Side-chain substitutions in a minibinder against peptide chain release factor 1

The target was peptide chain release factor 1 from a Paludibacteraceae bacterium, or possibly one domain of it. Its site was mostly helical, combining aromatic and aliphatic residues (L17, Y18, L25, M26, Y29, L62) with many acidic ones (D14, E22, E28, E65, D66, E69).

Target sequence: MTREDLLMEIQNCDEMLYTTAEANLMLEYQASVKSFVPRNEEEAEACKKLIADFGELSKMILELEDRIELTANNVVEPTKSEIEDLRKLFDKIESKDFDATDMYENLIGEQI

The binder had 79 residues and met this site with two helices and the loop between them.

Starting sequence: MTLDEEVEALAEYLISVVRDFKENGKPERSGRTHFSKDEMRVIMEAKDVFIEQAKKGATEEEIFEALLKEIRKELEKMQ

Computed backbone of the complex, before any changes:
């Protein structure tokens, strides 16, 4: 992994964090002020899960940014194992972000 | 940027996200706001205060004042 690659990953994490934080805020706000009212128990459970998932994603993204920053600033070049672990965490976060975003859009429709 | 200016910028960001949603059905950010990782952590903590106040029926002005207080507290911890 080059220094340029590490800087790109930090930028991608920042973009995901903004999107995740905004979605989390919006969904919690809508539920809290009752501007979104679930039509059935399935929607109510999906809303609760989404709020939890966006909160977890935000924490995972911040953790990944911390690890990337520490790796980029280390005097010793990272091992292949360390790079692979970062890639796995990033791929996991991207997959969860995609799934959560898809569920949010299905739940809220065009109200983003 | 002074501490006061930073506190106001973070509080205004949170208010603007919800205000844009209420007015336009979605957040309308045309350019990326350049908050640091530490500032985003503060935003995540302040979000909980926003939601708590909104549940109590607080006005936008009351929420903004609560956010200023919480954000200043969190930023001061990082110094």
């Amino acid at each position: 992994m080059t220094r340029e690659d590490l800087l790109m990953e930090i930028q991608n994490c920042d973009e995901m964090l903004y999107t995740t934080a905004e979605a989390n805020l919006m969904l919690e706000y809508q539920a809290s002020v009752k501007s979104f009212v679930p039509r059935n128990e399935e929607e109510a459970e999906a809303c609760k899960k989404l709020i939890a998932d966006f909160g977890e994603l935000s924490k995972m993204i911040l953790e990944l940014e911390d690890r990337i920053e520490l790796t980029a600033n280390n005097v010793v070049e990272p091992t292949k194992s360390e790079i692979e672990d970062l890639r796995k965490l990033f791929d996991k976060i991207e997959s969860k972000d995609f799934d959560a975003t898809d569920m949010y859009e299905n739940l809220i429709g065009e109200q983003i | 940027m002074t501490l006061d200016e930073e506190v106001e910028a973070l509080a205004e960001y949170l208010i603007s996200v919800v205000r844009d949603f209420k007015e336009n059905g979605k957040p309308e950010r045309s350019g990326r706001t350049h908050f640091s990782k530490d500032e985003m952590r503060v935003i995540m903590e302040a979000k909980d205060v926003f939601i708590e106040q909104a549940k109590k029926g607080a006005t936008e002005e009351e929420i903004f004042e609560a956010l200023l207080k919480e954000i200043r507290k969190e930023l001061e911890k990082m110094q």

All structures and outcomes here were predictions, with no experiments behind them. Each variant was made from, and compared with, the best design so far, called the baseline.

The first variant was F35L+K37R. In the binder's loop, F35 made a backbone hydrogen bond to target Y18. On helix 2, K37 lay against target L62 and E65 and formed salt bridges with D66 and E69. Put simply, the pair was predicted to make the binder stick more tightly, and it became the baseline. L35 kept the hydrogen bond and added packing against Y18, R37 kept all of lysine's partners, and binder P27 reached target M26. Better loop packing or arginine's broader charged group may have helped, but neither substitution was tested alone.

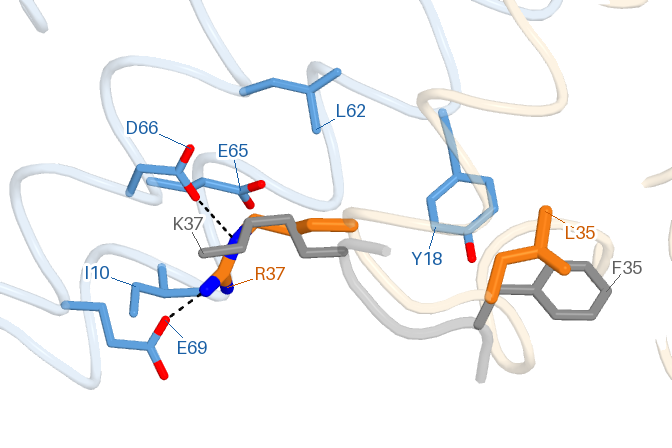
F35L+K37R near target Y18, L62, E65, D66 and E69, with old side chains gray, new ones orange and target residues blue. Each close-up shows one of several predicted models, with close polar atoms joined by dashes; the description keeps to bonds found in a majority of the models.

F50L replaced a helix 2 ring that rested on target Y29. Upon this substitution, the complex was predicted to form more readily, and L50 was carried forward. Leucine still met Y29, and binder Y13 gained packing against target E22. An aromatic partner was apparently unnecessary here, and the smaller side chain may have let the helices settle better.

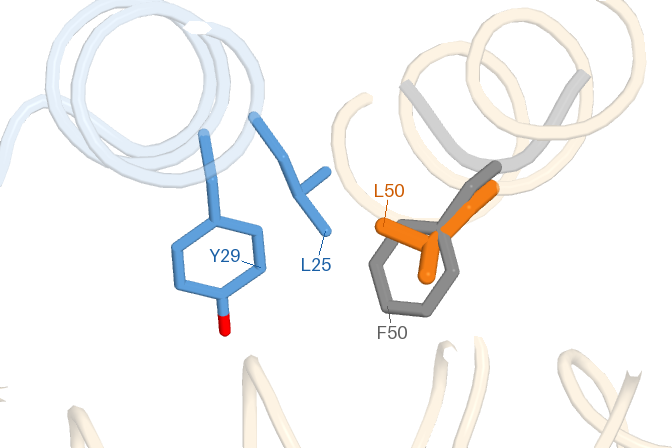
F50L beside target L25 and Y29.

In V17Y+M40Y, V17 on helix 1 had touched target E22 and L25, and M40 on helix 2 had touched target L17 and Y18. The computed effect on binding was strongly unfavorable. The tyrosine at 17 added a hydrogen bond to E22 and contact with M26, while that at 40 exchanged Y18 for A21. Binder Y13 lost its hold on E22, hydrogen bond included. One or both rings probably crowded the interface.

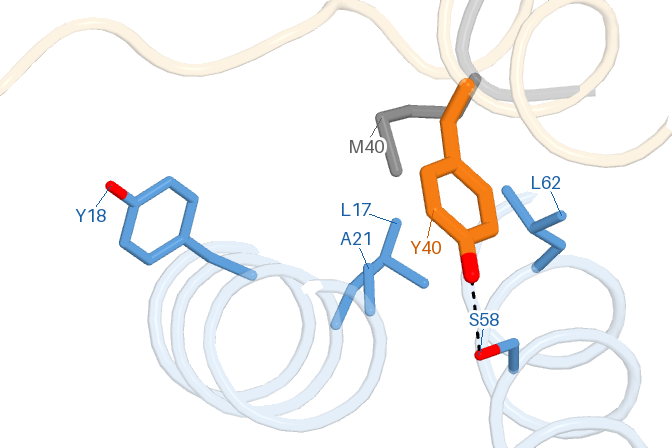
M40Y among target L17, Y18, A21, S58 and L62.

Y13R changed the helix 1 tyrosine that lay against target Y18 and E22 and hydrogen-bonded to the latter. The prediction marked this as a far worse binder. The complex could not be modelled reliably, so the new contacts were unknown. Although arginine might seem a natural partner for glutamate, its charge apparently could not replace the phenol ring.

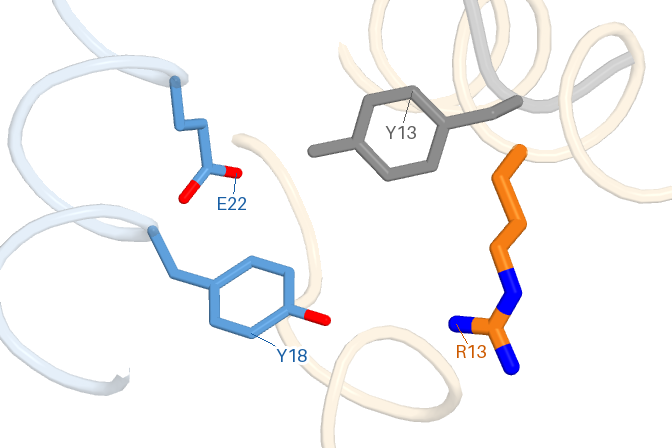
Y13R beside target Y18 and E22.

P27L+A54V altered a loop proline touching target E22 and M26 and a helix 2 alanine touching target Y29. As a result, much predicted affinity was lost. Both new residues kept those partners, but binder Y13 and V17 lost packing on E22, and binder R29 on target Y18. The loop may have needed proline's rigidity, or valine may have fitted the helix poorly.

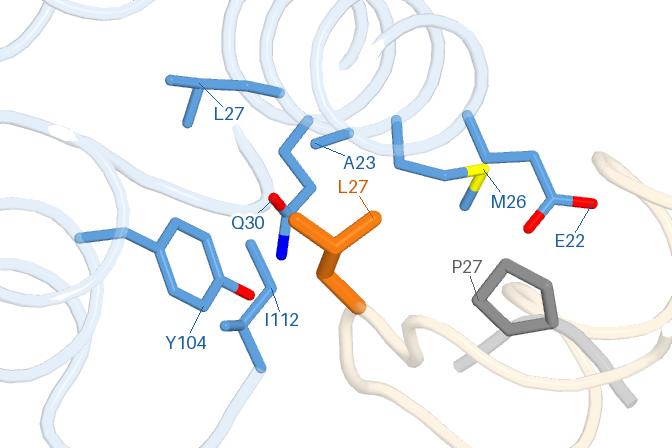
P27L near target E22 and M26, with the old binder laid onto the new pose.

T33W+K55T changed loop residue T33, which only grazed target Y18, and helix 2 residue K55, which leaned on target S32. In short, this binder was expected to stick far less tightly. Tryptophan made no more of Y18 than threonine had, T55 hydrogen-bonded to S32, and binder R29 left Y18. Unproductive bulk in the loop or a β-branched residue in the helix could have been responsible.

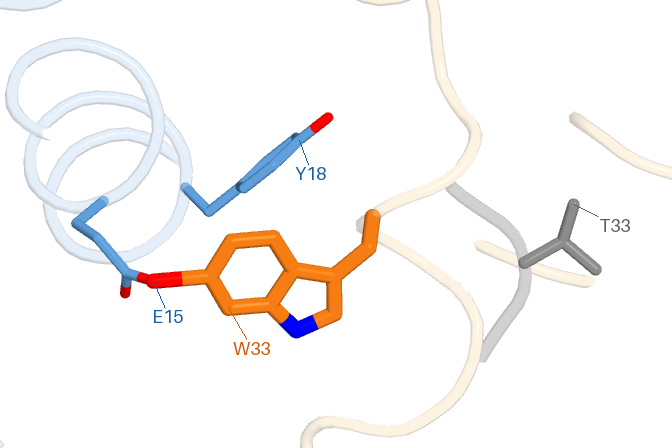
T33W near target E15 and Y18, with the old binder laid onto the new pose.

R37Y exchanged the arginine that touched target L62 and E65 and paired with D66 and E69. Upon this change, the modelled complex formed far less readily. No dependable binding arrangement emerged. Since lysine and arginine both made the salt bridges, this acidic patch probably required a positive partner.

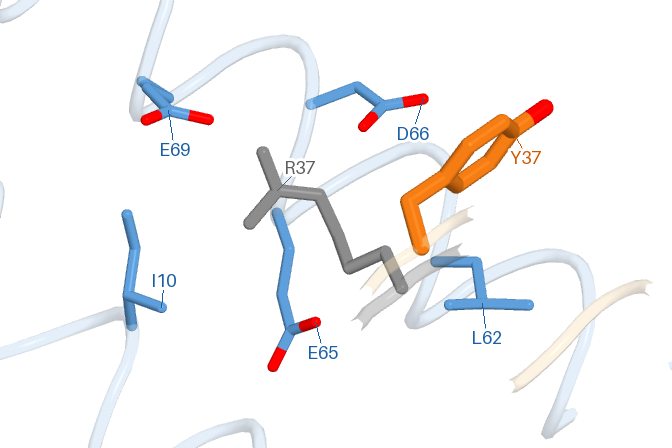
R37Y near target L62, E65, D66 and E69, with the variant laid onto the earlier pose.

I51L concerned a helix 2 residue lying against target E28 and Y29. Its predicted effect was unfavorable, though milder than the preceding losses. Leucine retained both partners, but binder R32 lost a salt bridge to target E22, and binder M44 and K47 lost packing on target K59 and L25, respectively. Moving the side chain's branch point may have nudged the whole binder.

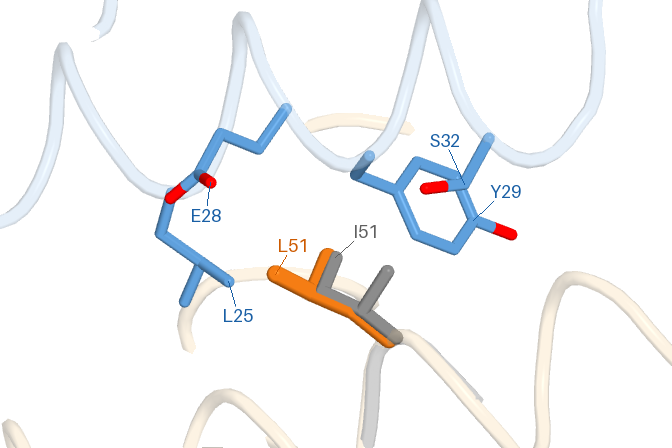
I51L among target L25, E28, Y29 and S32.

R29P replaced a loop arginine that rested on target Y18 and formed a salt bridge with target E22. The variant came out as a much poorer binder in the prediction. Proline only brushed E22, and binder Y13, V17 and P27 lost their packing on it. A new hydrogen bond from binder R37 to the target E65 backbone did not compensate. Losing the long, charged side chain probably mattered, and proline may also have distorted the loop.

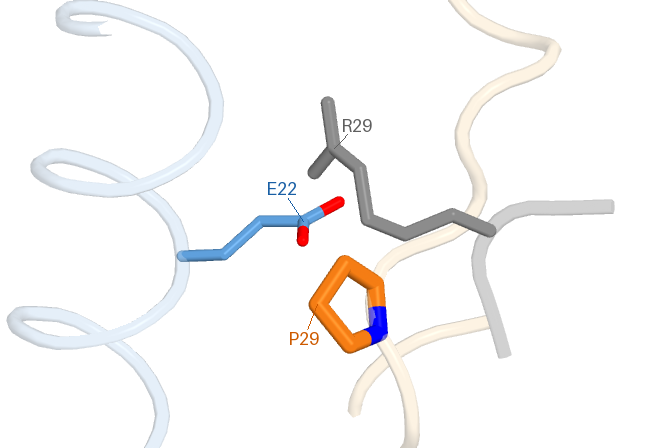
R29P near target E22, with the old binder laid onto the new pose.

R29F put a ring in place of the same arginine, the partner of target Y18 and E22. As a result, computed affinity fell sharply. Phenylalanine touched E22 but could not pair with its charge, and it missed Y18. Two such different replacements faring alike suggested that arginine's charge and reach were what counted.

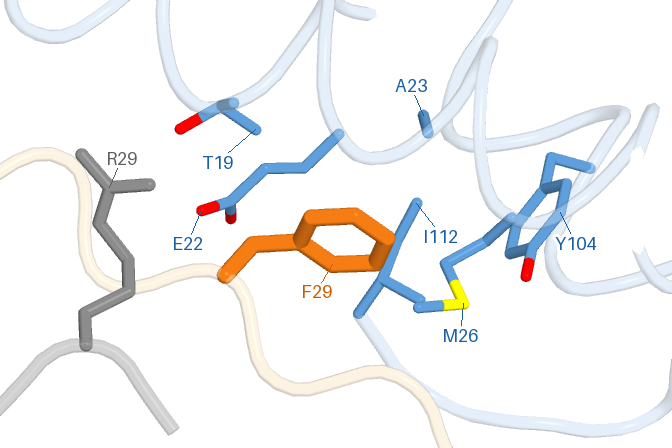
R29F near target T19, E22 and M26, with the old binder laid onto the new pose.

V18L+L35A changed V18 on helix 1, which touched target Y29, and loop residue L35, which met target Y18 through packing and a backbone hydrogen bond. Put simply, the binder was predicted to hold on far more weakly. Its placement was too uncertain to assign contacts. Crowding at Y29 and lost loop packing were both plausible causes.

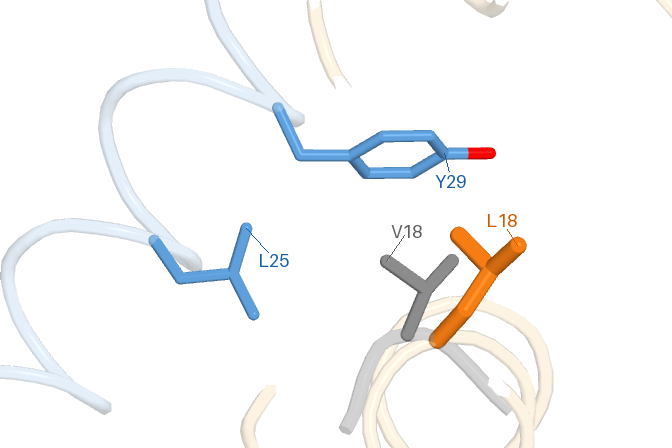
V18L beside target L25 and Y29.

Y13F removed only the hydroxyl from the tyrosine that touched target Y18 and hydrogen-bonded to target E22. Upon this substitution, the complex was expected to form much less readily. The ring stayed on Y18 but lost E22, as did binder V17 and P27. Together with Y13R, this suggested that the position needed both ring and hydroxyl.

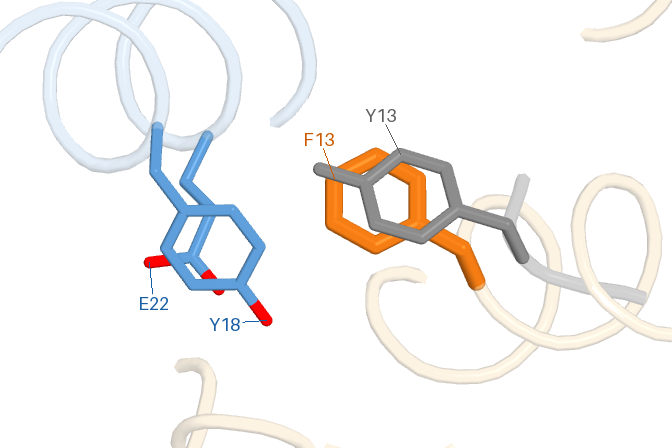
Y13F beside target Y18 and E22.

A54L enlarged the helix 2 alanine that sat against target Y29. The modelled effect on binding was highly unfavorable. No trustworthy structure of the complex resulted. There was probably room for little more than a methyl group, a reading also consistent with the variant containing A54V.

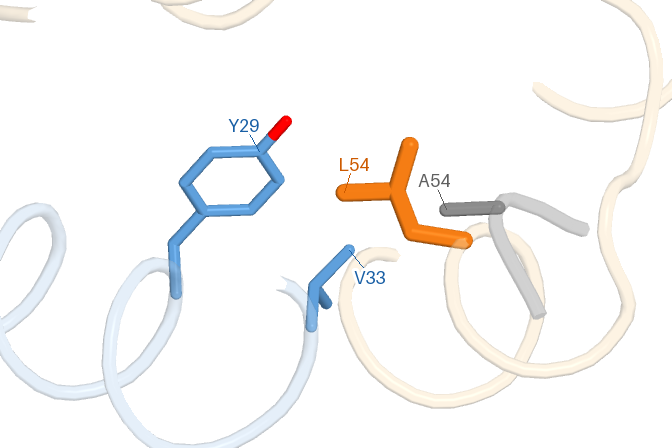
A54L beside target Y29 and V33.

K55M swapped the lysine on target S32 for an uncharged chain of similar shape. The prediction pointed to a far worse binder. Methionine still touched S32, so the local contact did not explain the result. Elsewhere, binder K22, R29 and M44 lost packing on target Y29, Y18 and K59, respectively. Lysine's charge, also removed in the variant containing K55T, may have suited this acidic target at longer range.

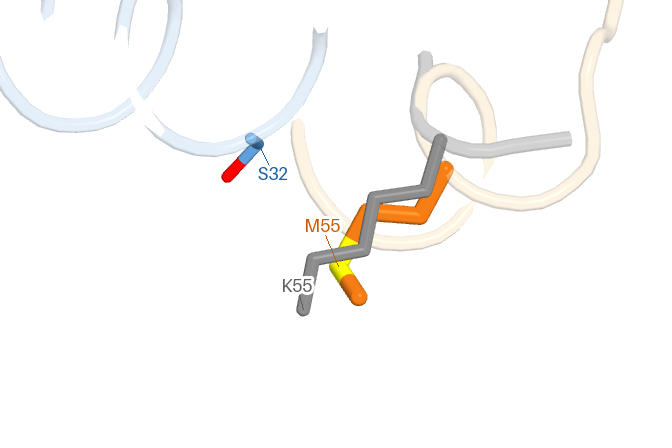
K55M beside target S32.

In V18W+M44D, V18 had touched target Y29, while M44 on helix 2 had lain across target S58, K59 and L62. As a result of the pair, predicted affinity was greatly reduced. The binder could not be placed with any certainty. Tryptophan may have been too large, or aspartate too short and charged to replace methionine's packing.

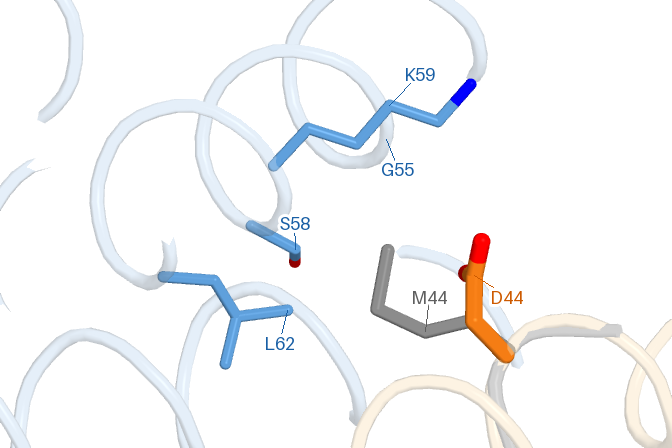
M44D near target G55, S58, K59 and L62, with the variant laid onto the earlier pose.

F21L replaced a helix 1 ring that contacted target M26, Y29 and Q30. In plain terms, the binder was predicted to stick more tightly, and this variant became the baseline. Leucine kept all three partners, while binder Y13 lost packing on target E22 but retained its hydrogen bond. The contacts did not explain the gain, although leucine may simply have fitted more easily.

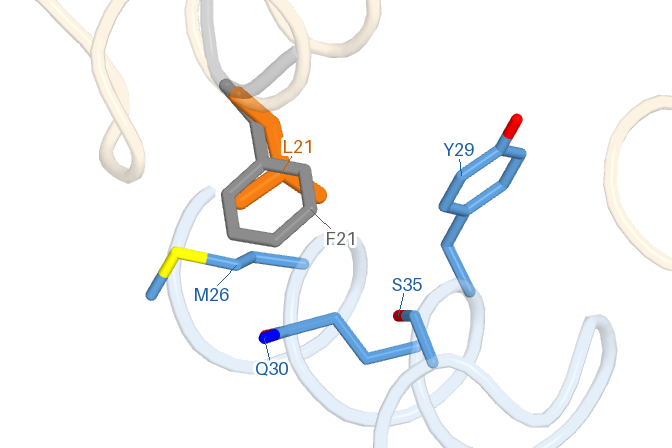
F21L among target M26, Y29, Q30 and S35.

The best design overall was therefore F21L+F35L+K37R+F50L, predicted to bind far better than the starting design, with a confidently modelled interface.

Final sequence: MTLDEEVEALAEYLISVVRDLKENGKPERSGRTHLSRDEMRVIMEAKDVLIEQAKKGATEEEIFEALLKEIRKELEKMQ

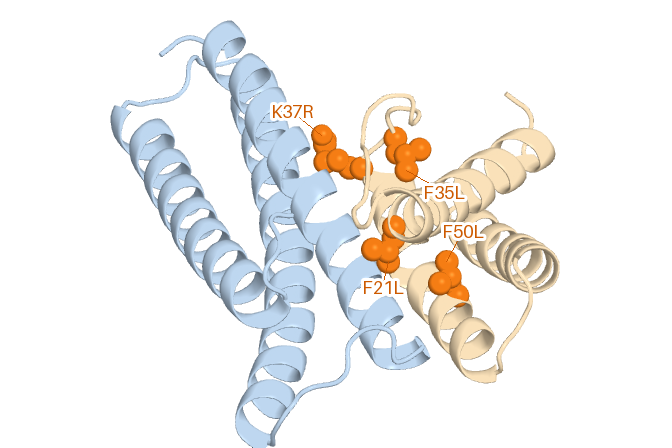
The final complex, with the target pale blue, the binder pale orange and the side chains changed by F21L+F35L+K37R+F50L as orange spheres.

Taken together, the predictions favored modestly sized nonpolar side chains around target L25, M26 and Y29: leucine rather than phenylalanine at binder positions 21 and 50, isoleucine at 51 and alanine at 54. Around target Y18 and E22, they favored residues that could both pack and make a polar bond, namely tyrosine at 13 and arginine at 29. Opposite target D66 and E69, they favored a positive charge at 37, where arginine succeeded jointly with leucine at 35, and they preferred lysine at 55. Binder V17, V18, P27, M40 and M44 also carried the interface and seemed best retained, although each was changed only as part of a pair. The changes to avoid, by these predictions, were enlarging the small interface residues, removing the hydroxyl at 13, and giving up the positive side chains at 29, 37 or 55.